Engineer: The target is a SET domain-containing protein: MYRPLPNNLTIDKSKIDGLGLFATKKIDKNTNLGISHIKYKSGFFHQDYIRTPLGAFVNHSENPNCCLVRDGDLNYLKVIEDIKTNDELTTKYTLYQLGTKL

The starting design is a 92-residue minibinder: HRYRVETFDGRIKELTLEEYAASHGFGRQDIEAYERKIGRPLTEEELERIIRFMSIFFRILLRRKGVKSFLDLEVSEEDLLEVHRETERILS

This is the structural model for those sequences.
């Protein structure tokens, strides 16, 4: 069985949009959850980003509990405030606001 | 159509085709952008082929880098090109 997420995360119905990313256990501030987006210019992936399951399911919020941290061609999803069990993980896509959303 | 995904808590989540595509890295934004480029909706068969491609692509990438998840992954453009080519060979 393909299991695309870390064991402290799951997907479930979101109040924000479609499916979202949810904590199955407490997650401390400053935790790096892994790669959400990989820049790859091939003509196949829209906007030249491969979205990992983290990137595909993390929803936007104006009051997020995560952020995207860019390191070259990689974007990491990093926790910026303590997250309780069953909280939805969200990020703000400010770096990509100009007509482009990841 | 419903697609089954097991979460680590042992529950089975049933996904629509579009949600299943998102779980494989080809989400709603990718679908919409591709449909704009081709000027028509993707068929279910086309989207299933894309999902197969992504599934194989990610499995090869993780295997080649010797990791179990995207947390520890270090990847270059050359890695991605090689994985892409291998994925195309498997699917041909």
């Amino acid at each position: 069985m393909y299991r695309p997420l870390p064991n402290n995360l799951t997907i479930d119905k979101s109040k924000i949009d479609g499916l979202g990313l949810f904590a199955t256990k407490k997650i401390d501030k400053n935790t790096n959850l892994g790669i959400s987006h990989i820049k790859y210019k091939s003509g196949f992936f829209h906007q030249d980003y491969i979205r990992t399951p983290l990137g595909a399911f993390v929803n936007h919020s104006e009051n997020p509990n995560c952020c995207l941290v860019r390191d070259g061609d990689l974007n990491y999803l990093k926790v910026i405030e303590d997250i309780k069990t069953n909280d939805e993980l969200t990020t703000k896509y400010t770096l990509y606001q100009l007509g482009t959303k990841l | 159509h419903r697609y089954r995904v097991e979460t680590f808590d042992g529950r089975i989540k049933e996904l629509t085709l579009e949600e299943y595509a998102a779980s494989h890295g080809f989400g709603r934004q990718d679908i919409e952008a591709y449909e704009r480029k081709i000027g028509r909706p993707l068929t279910e068969e086309e989207l299933e082929r894309i999902i197969r491609f992504m599934s194989i692509f990610f499995r090869i990438l993780l295997r080649r880098k010797g990791v179990k998840s995207f947390l520890d992954l270090e990847v270059s453009e050359e890695d991605l090109l090689e994985v892409h080519r291998e994925t195309e060979r498997i699917l041909s």

How does it sit?

Analyst: Its strands and first helix lie against the target's N-terminal stretch and Phe57. Helix 2 makes salt bridges to target Asp17 and Arg51, helix 3 covers target Phe44, Phe45 and Ile50, and helix 4 meets target Tyr40. All structures and outcomes here are computed, with no experiment behind them.

Engineer: Round 1 edits the binder's Ser23 to Trp in helix 1 and His84 to Glu in helix 4. Improvement or regression?

Analyst: A large predicted improvement, and this becomes the working design. Ser23 touches only target Phe57, while the broad indole also reaches Tyr2, Pro4 and Ile11. Glu84 keeps histidine's hydrogen bond to target Tyr40 and adds others to Ser42 and the backbone of Gly43 and Phe44, whose amides suit a carboxylate. Either edit could supply the gain.

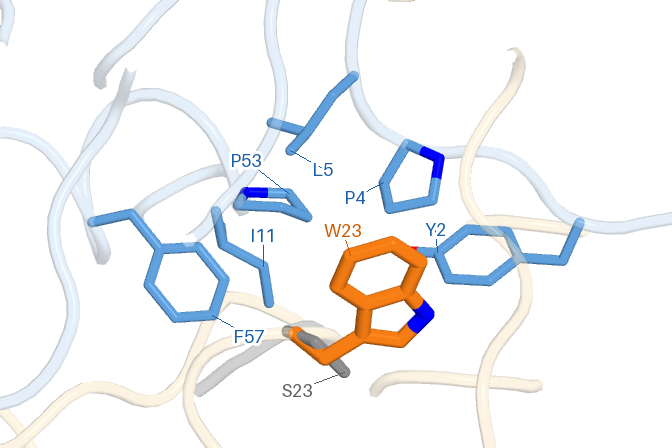
Ser23 to Trp, old side chain gray and new orange, with target residues including Tyr2, Pro4, Ile11 and Phe57 in blue. Only one of the repeated predictions is pictured each time, with dashes for its possible hydrogen bonds; the text counts only contacts that most of the models share.

Engineer: Does Leu62 to Met in helix 3, with Leu81 to Arg in helix 4, outperform the working design?

Analyst: Yes, it is predicted to, and both edits carry forward. Neither side chain at 62 has a steady target contact here, and Arg81 rests on target Tyr40 as leucine does, so the contacts leave the gain unexplained.

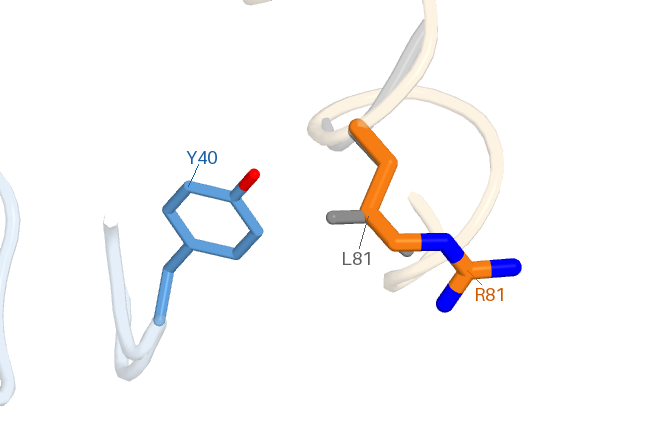
Leu81 to Arg beside target Tyr40.

Engineer: Is binding diminished by Ala22 to Val in helix 1 and Gln29 to His in helix 2?

Analyst: Yes, predicted binding falls sharply. Valine adds target Ala56 to alanine's contact with Phe57, while His29 gives up a hydrogen bond to target Arg51 and lies against Leu102. Binder Glu84 also loses its bonds to the target backbone. Crowding at 22 or the lost polar contacts could be responsible.

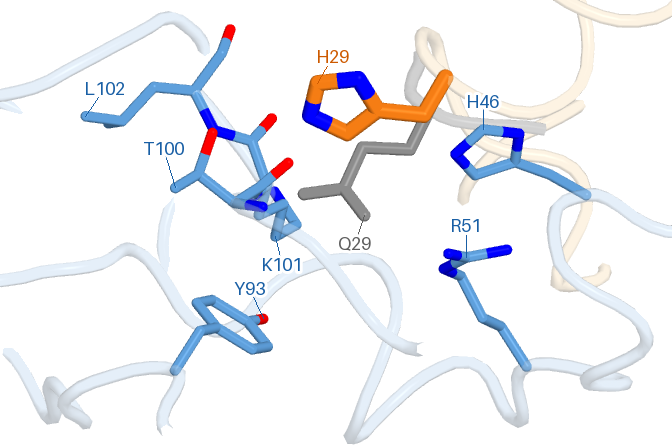
Gln29 to His, with target Arg51 and Leu102.

Engineer: Could Lys68 to Ser, in a loop, cost the binder some grip?

Analyst: No, the modelled grip stays as before, and Lys68 remains. Both residues only graze target Arg3.

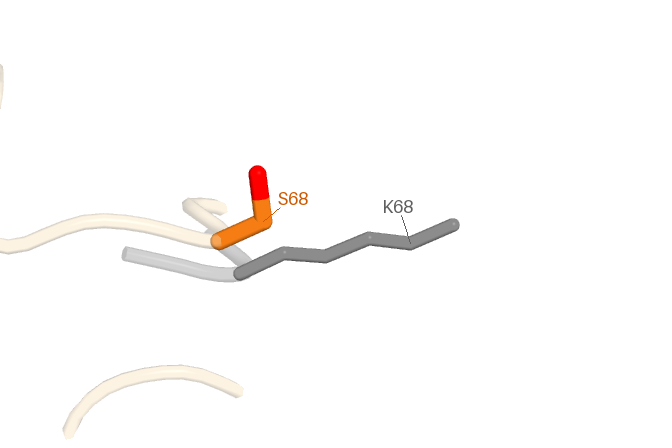
Lys68 to Ser, with no target residue near enough to draw.

Engineer: Are His24 to Phe in helix 1 and Leu80 to Phe in helix 4 a step forward or back?

Analyst: A predicted step back. Position 24 keeps its contact with target Tyr2, and Phe80 extends from target Tyr40 to Ile38 and Ile50. The added contacts don't explain the decline, and neither edit is isolated.

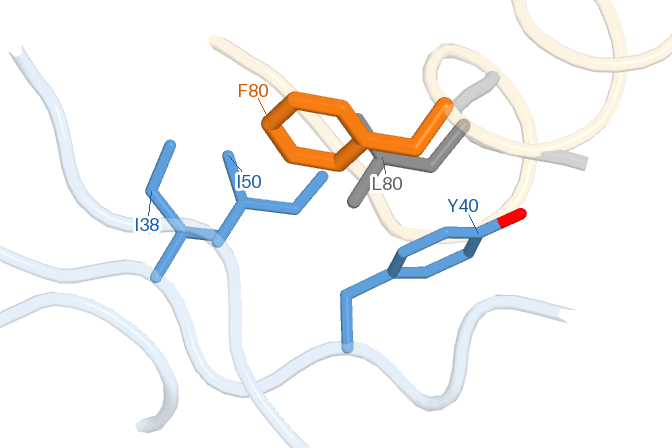
Leu80 to Phe among target Ile38, Tyr40 and Ile50.

Engineer: Does Phe8 to Asp in a loop, with Tyr34 to Leu in helix 2, beat the working design?

Analyst: No, it is predicted to underperform. Asp8 still meets target Arg3 and Asn7 and gains a salt bridge to that arginine. Leu34 loses tyrosine's packing against target His46, and the hydrogen bond from binder Gln29 to target Arg51 goes too. Those losses may outweigh the new charge pair.

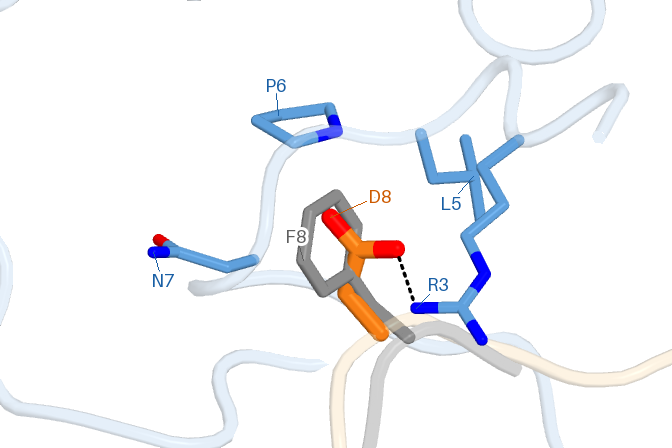
Phe8 to Asp near target Arg3 and Asn7.

Engineer: Do Gly25 to Tyr, in the loop after helix 1, and Glu88 to Lys in helix 4 weaken binding?

Analyst: Yes, greatly, in the prediction. Gly25 lies just off target Arg51, Thr52, Pro53 and Ala56. Tyrosine reaches target Tyr2 and Pro53, but binder Trp23 comes away from target Phe57, suggesting the ring lacks room. Lys88 loses glutamate's faint contact with target Phe44, and its reversed charge may also matter.

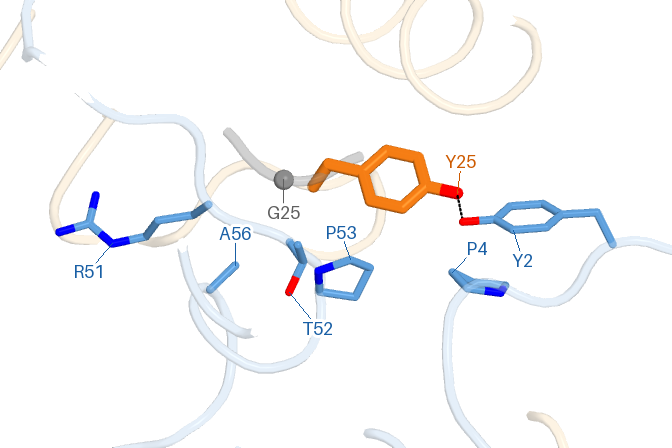
Gly25 to Tyr, with target Tyr2, Pro53 and Ala56.

Engineer: Could Leu80 to Tyr alone loosen the hold?

Analyst: Yes, the computed hold is far looser. Tyrosine keeps target Tyr40 and adds Ile38, but packing is lost between binder Phe53 and target Phe44, and between binder Asp30 and target Arg51. Both variants with a ring at 80 fare worse, so bulk there may shift the binder's seating.

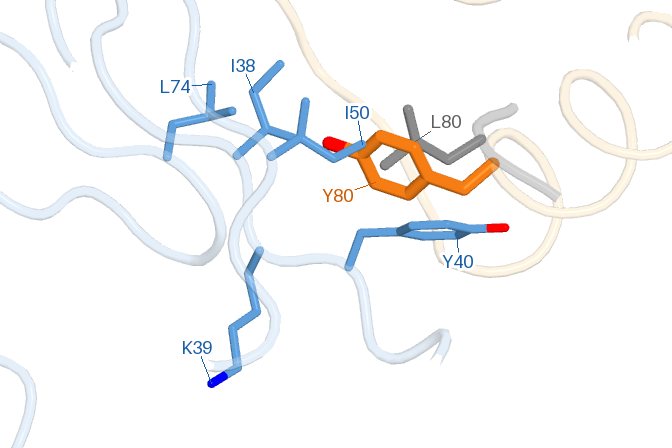
Leu80 to Tyr beside target Ile38 and Tyr40.

Engineer: Is Phe8 to Pro an improvement or a regression?

Analyst: A predicted improvement, and it joins the working design. Phenylalanine lies on target Arg3 and Asn7, whereas proline fits against Leu5, Pro6 and Asn7. Binder Lys13 gains a salt bridge to target Asp12, though binder Trp23 and His24 lose contacts with target Tyr2. Proline's restricted backbone may hold this loop in a suitable shape.

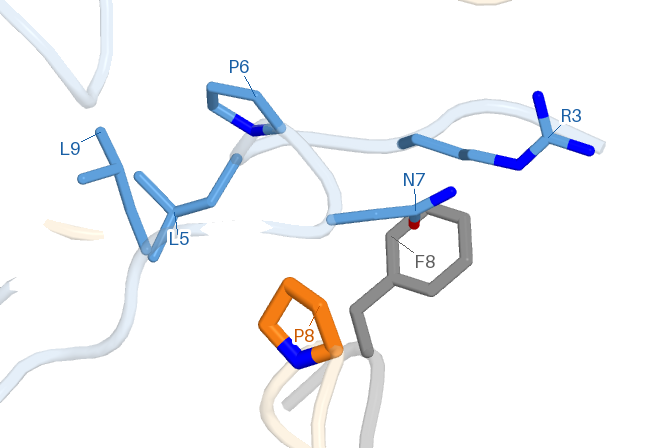
Phe8 to Pro against target Leu5, Pro6 and Asn7.

Engineer: Do the loop edits Lys68 to Ser and Leu71 to Thr outperform that design?

Analyst: No, they are predicted to perform alike, and neither is kept. Lys68 now touches target Met1 and bonds backbone to backbone with Arg3, close to its positive charge. Serine keeps that bond without the repulsion, but loses Met1. Thr71 turns leucine's glancing contact into a hydrogen bond to the target Leu33 backbone.

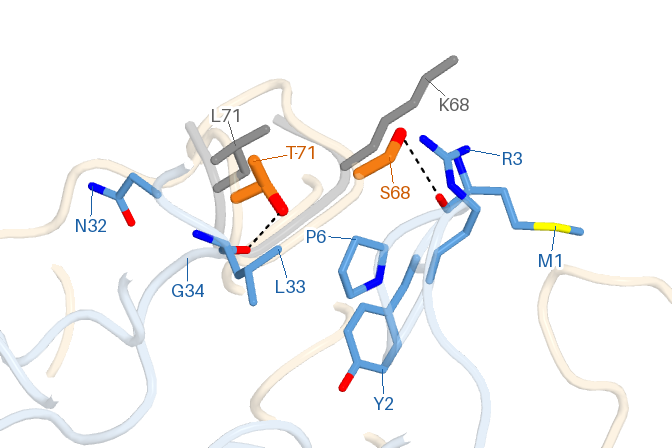
Lys68 to Ser and Leu71 to Thr, with target Met1, Arg3 and Leu33.

Engineer: Is binding diminished with Lys68 to Glu?

Analyst: No, predicted binding is about level, so lysine stays. Glutamate replaces the like-charge pairing with a salt bridge to target Arg3 and bonds to the Met1 backbone. Water may screen these charges enough that reversing one buys little.

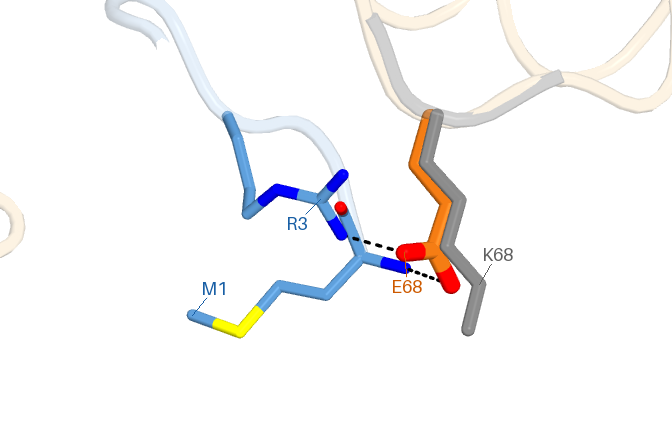
Lys68 to Glu beside target Met1 and Arg3.

Engineer: Could Ala22 to Leu cost some grip?

Analyst: Yes, the modelled grip loosens. Like valine, leucine touches target Ala56 as well as Phe57. Elsewhere, binder Arg28 parts from target Asp17, and binder Leu80 from target Ile50. A larger side chain probably props helix 1 away from the target helix.

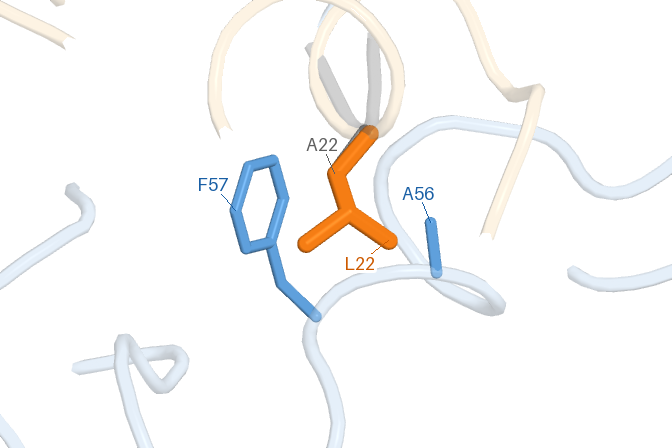
Ala22 to Leu against target Ala56 and Phe57.

Engineer: Do Tyr34 to Ser and, in the binder's helix 3, Phe57 to Ile make an improvement or a regression?

Analyst: A large predicted regression. Ser34 no longer reaches target His46, and Ile57 only brushes target Ile50, which phenylalanine covers. Both edits remove aromatic packing, a likely cause, though their shares can't be separated.

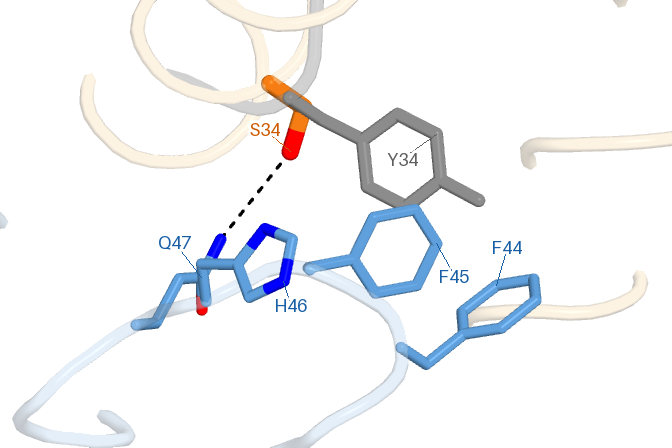
Tyr34 to Ser near target Phe44 and His46.

Engineer: Does Arg28 to Gln in helix 2, with Arg81 to Trp, do better than the working design?

Analyst: No, the predictions are alike, and both arginines stay. Gln28 drops the salt bridge to target Asp17, while Trp81 trades packing against target Tyr40 for a hydrogen bond from its own backbone. The bridge may be dispensable, or the edits may offset each other.

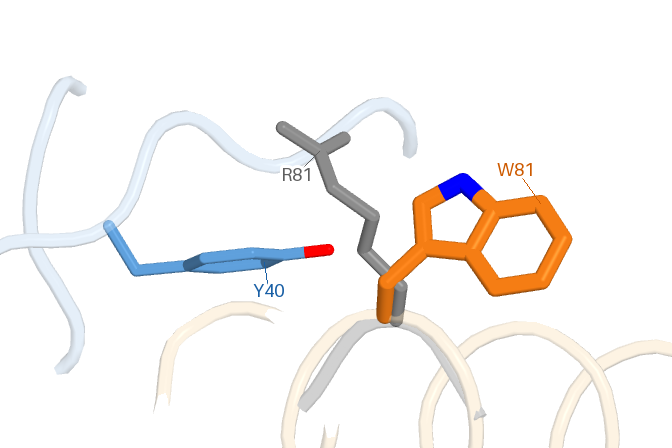
Arg81 to Trp beside target Tyr40.

Engineer: Does Lys37 to Arg in helix 2 diminish binding?

Analyst: No, computed binding is much the same, and the edit isn't adopted. Both long side chains lie along target His46, and arginine's extra hydrogen bond to it brings no evident benefit.

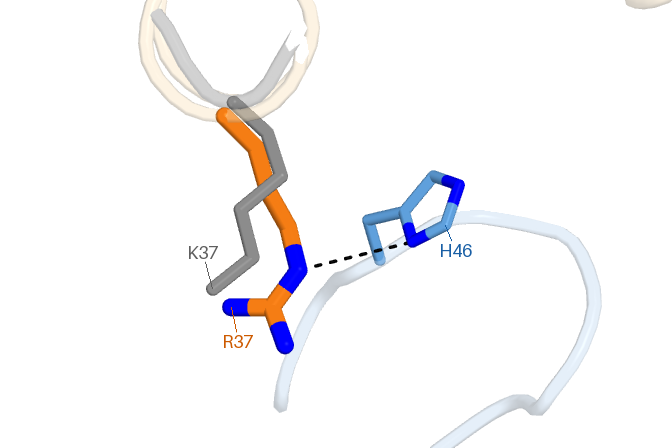
Lys37 to Arg alongside target His46.

Engineer: Could Arg11 to Lys in strand 2, with Leu71 to Thr, loosen the grip?

Analyst: Yes, it is predicted to loosen. Neither residue at 11 steadily touches the target. Thr71 again bonds to the target Leu33 backbone, while binder Glu84 loses its bond to target Gly43. Thr71 is tolerated alongside Ser68, so an indirect effect of Lys11 is possible but unproven.

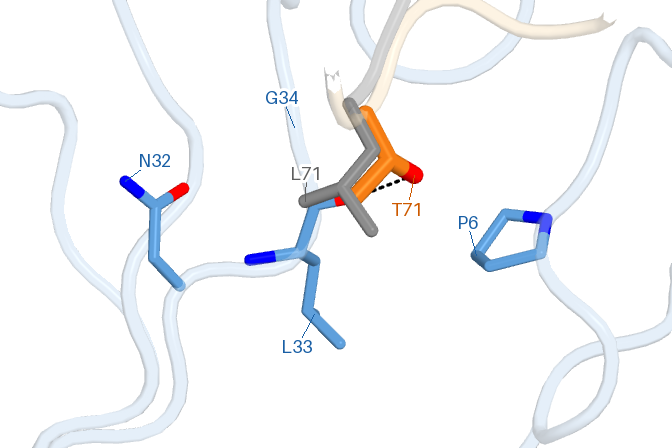
Leu71 to Thr by target Asn32, Leu33 and Gly34.

Engineer: Is the loop edit Ser69 to Thr a gain or a loss?

Analyst: Neither; it is predicted to be on par, so serine stays. The extra methyl firms up a faint contact with target Arg3, apparently too little to matter.

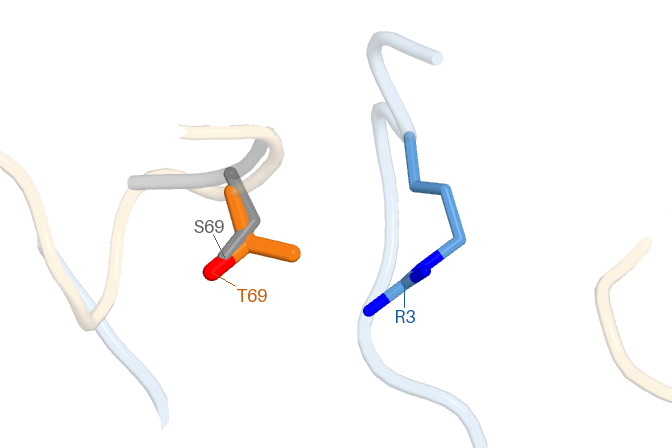
Ser69 to Thr beside target Arg3.

Engineer: Does Lys13 to Val in strand 2, with Lys68 to Ser, outperform the working design?

Analyst: No, they perform alike in the model, and neither edit is kept. Valine loses lysine's salt bridge to target Asp12 and its bond to the Ile11 backbone. Ser68 leaves target Met1 but adds a hydrogen bond to Arg3. Binder Pro8 shifts onto target Leu9 and Thr10, which may compensate.

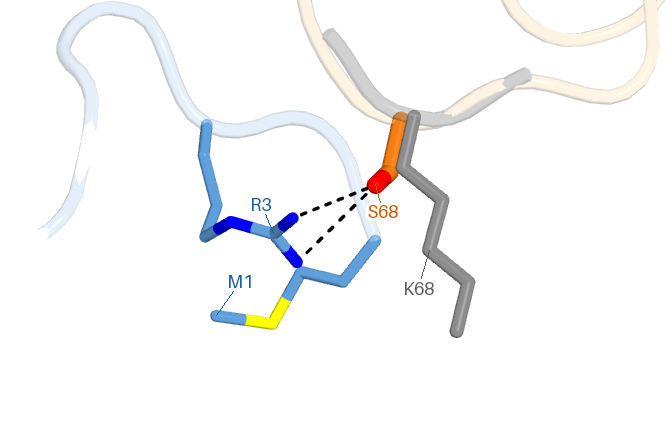
Lys68 to Ser, with target Met1 and Arg3.

Engineer: Which design comes out best overall?

Analyst: The one from round 9, predicted to bind far better than the start, with a confidently modelled interface. It carries Phe8 to Pro, Ser23 to Trp, Leu62 to Met, Leu81 to Arg and His84 to Glu.

Its sequence is: HRYRVETPDGRIKELTLEEYAAWHGFGRQDIEAYERKIGRPLTEEELERIIRFMSIFFRILMRRKGVKSFLDLEVSEEDLREVERETERILS

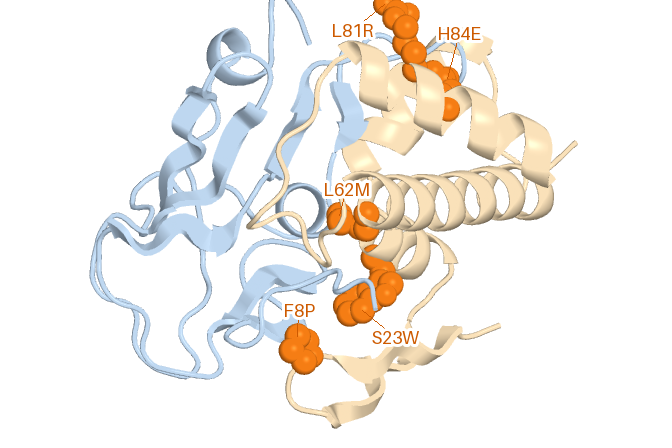
The final complex, target pale blue and binder pale orange, with side chains that differ from the start as orange spheres.

Engineer: What does this target want from a binder?

Analyst: The predictions favor proline at binder position 8, against target Leu5, Pro6 and Asn7. They favor a large aromatic at 23, over target Pro4, Ile11 and Phe57, together with a carboxylate at 84 that bonds to target Tyr40 and the loop beyond it. Met62 and Arg81 are likewise supported only as a pair, and end up against target Tyr2 and Tyr40.

They also favor keeping alanine at 22 and leucine at 80, where extra bulk adds contacts yet worsens the outcome. Paired edits suggest, less firmly, keeping binder Gly25, Gln29 for target Arg51, and the rings at 34 and 57 for target His46 and Ile50. Avoid crowding the snug positions or stripping those rings, and expect little from extra polar bonds at 37 or 68.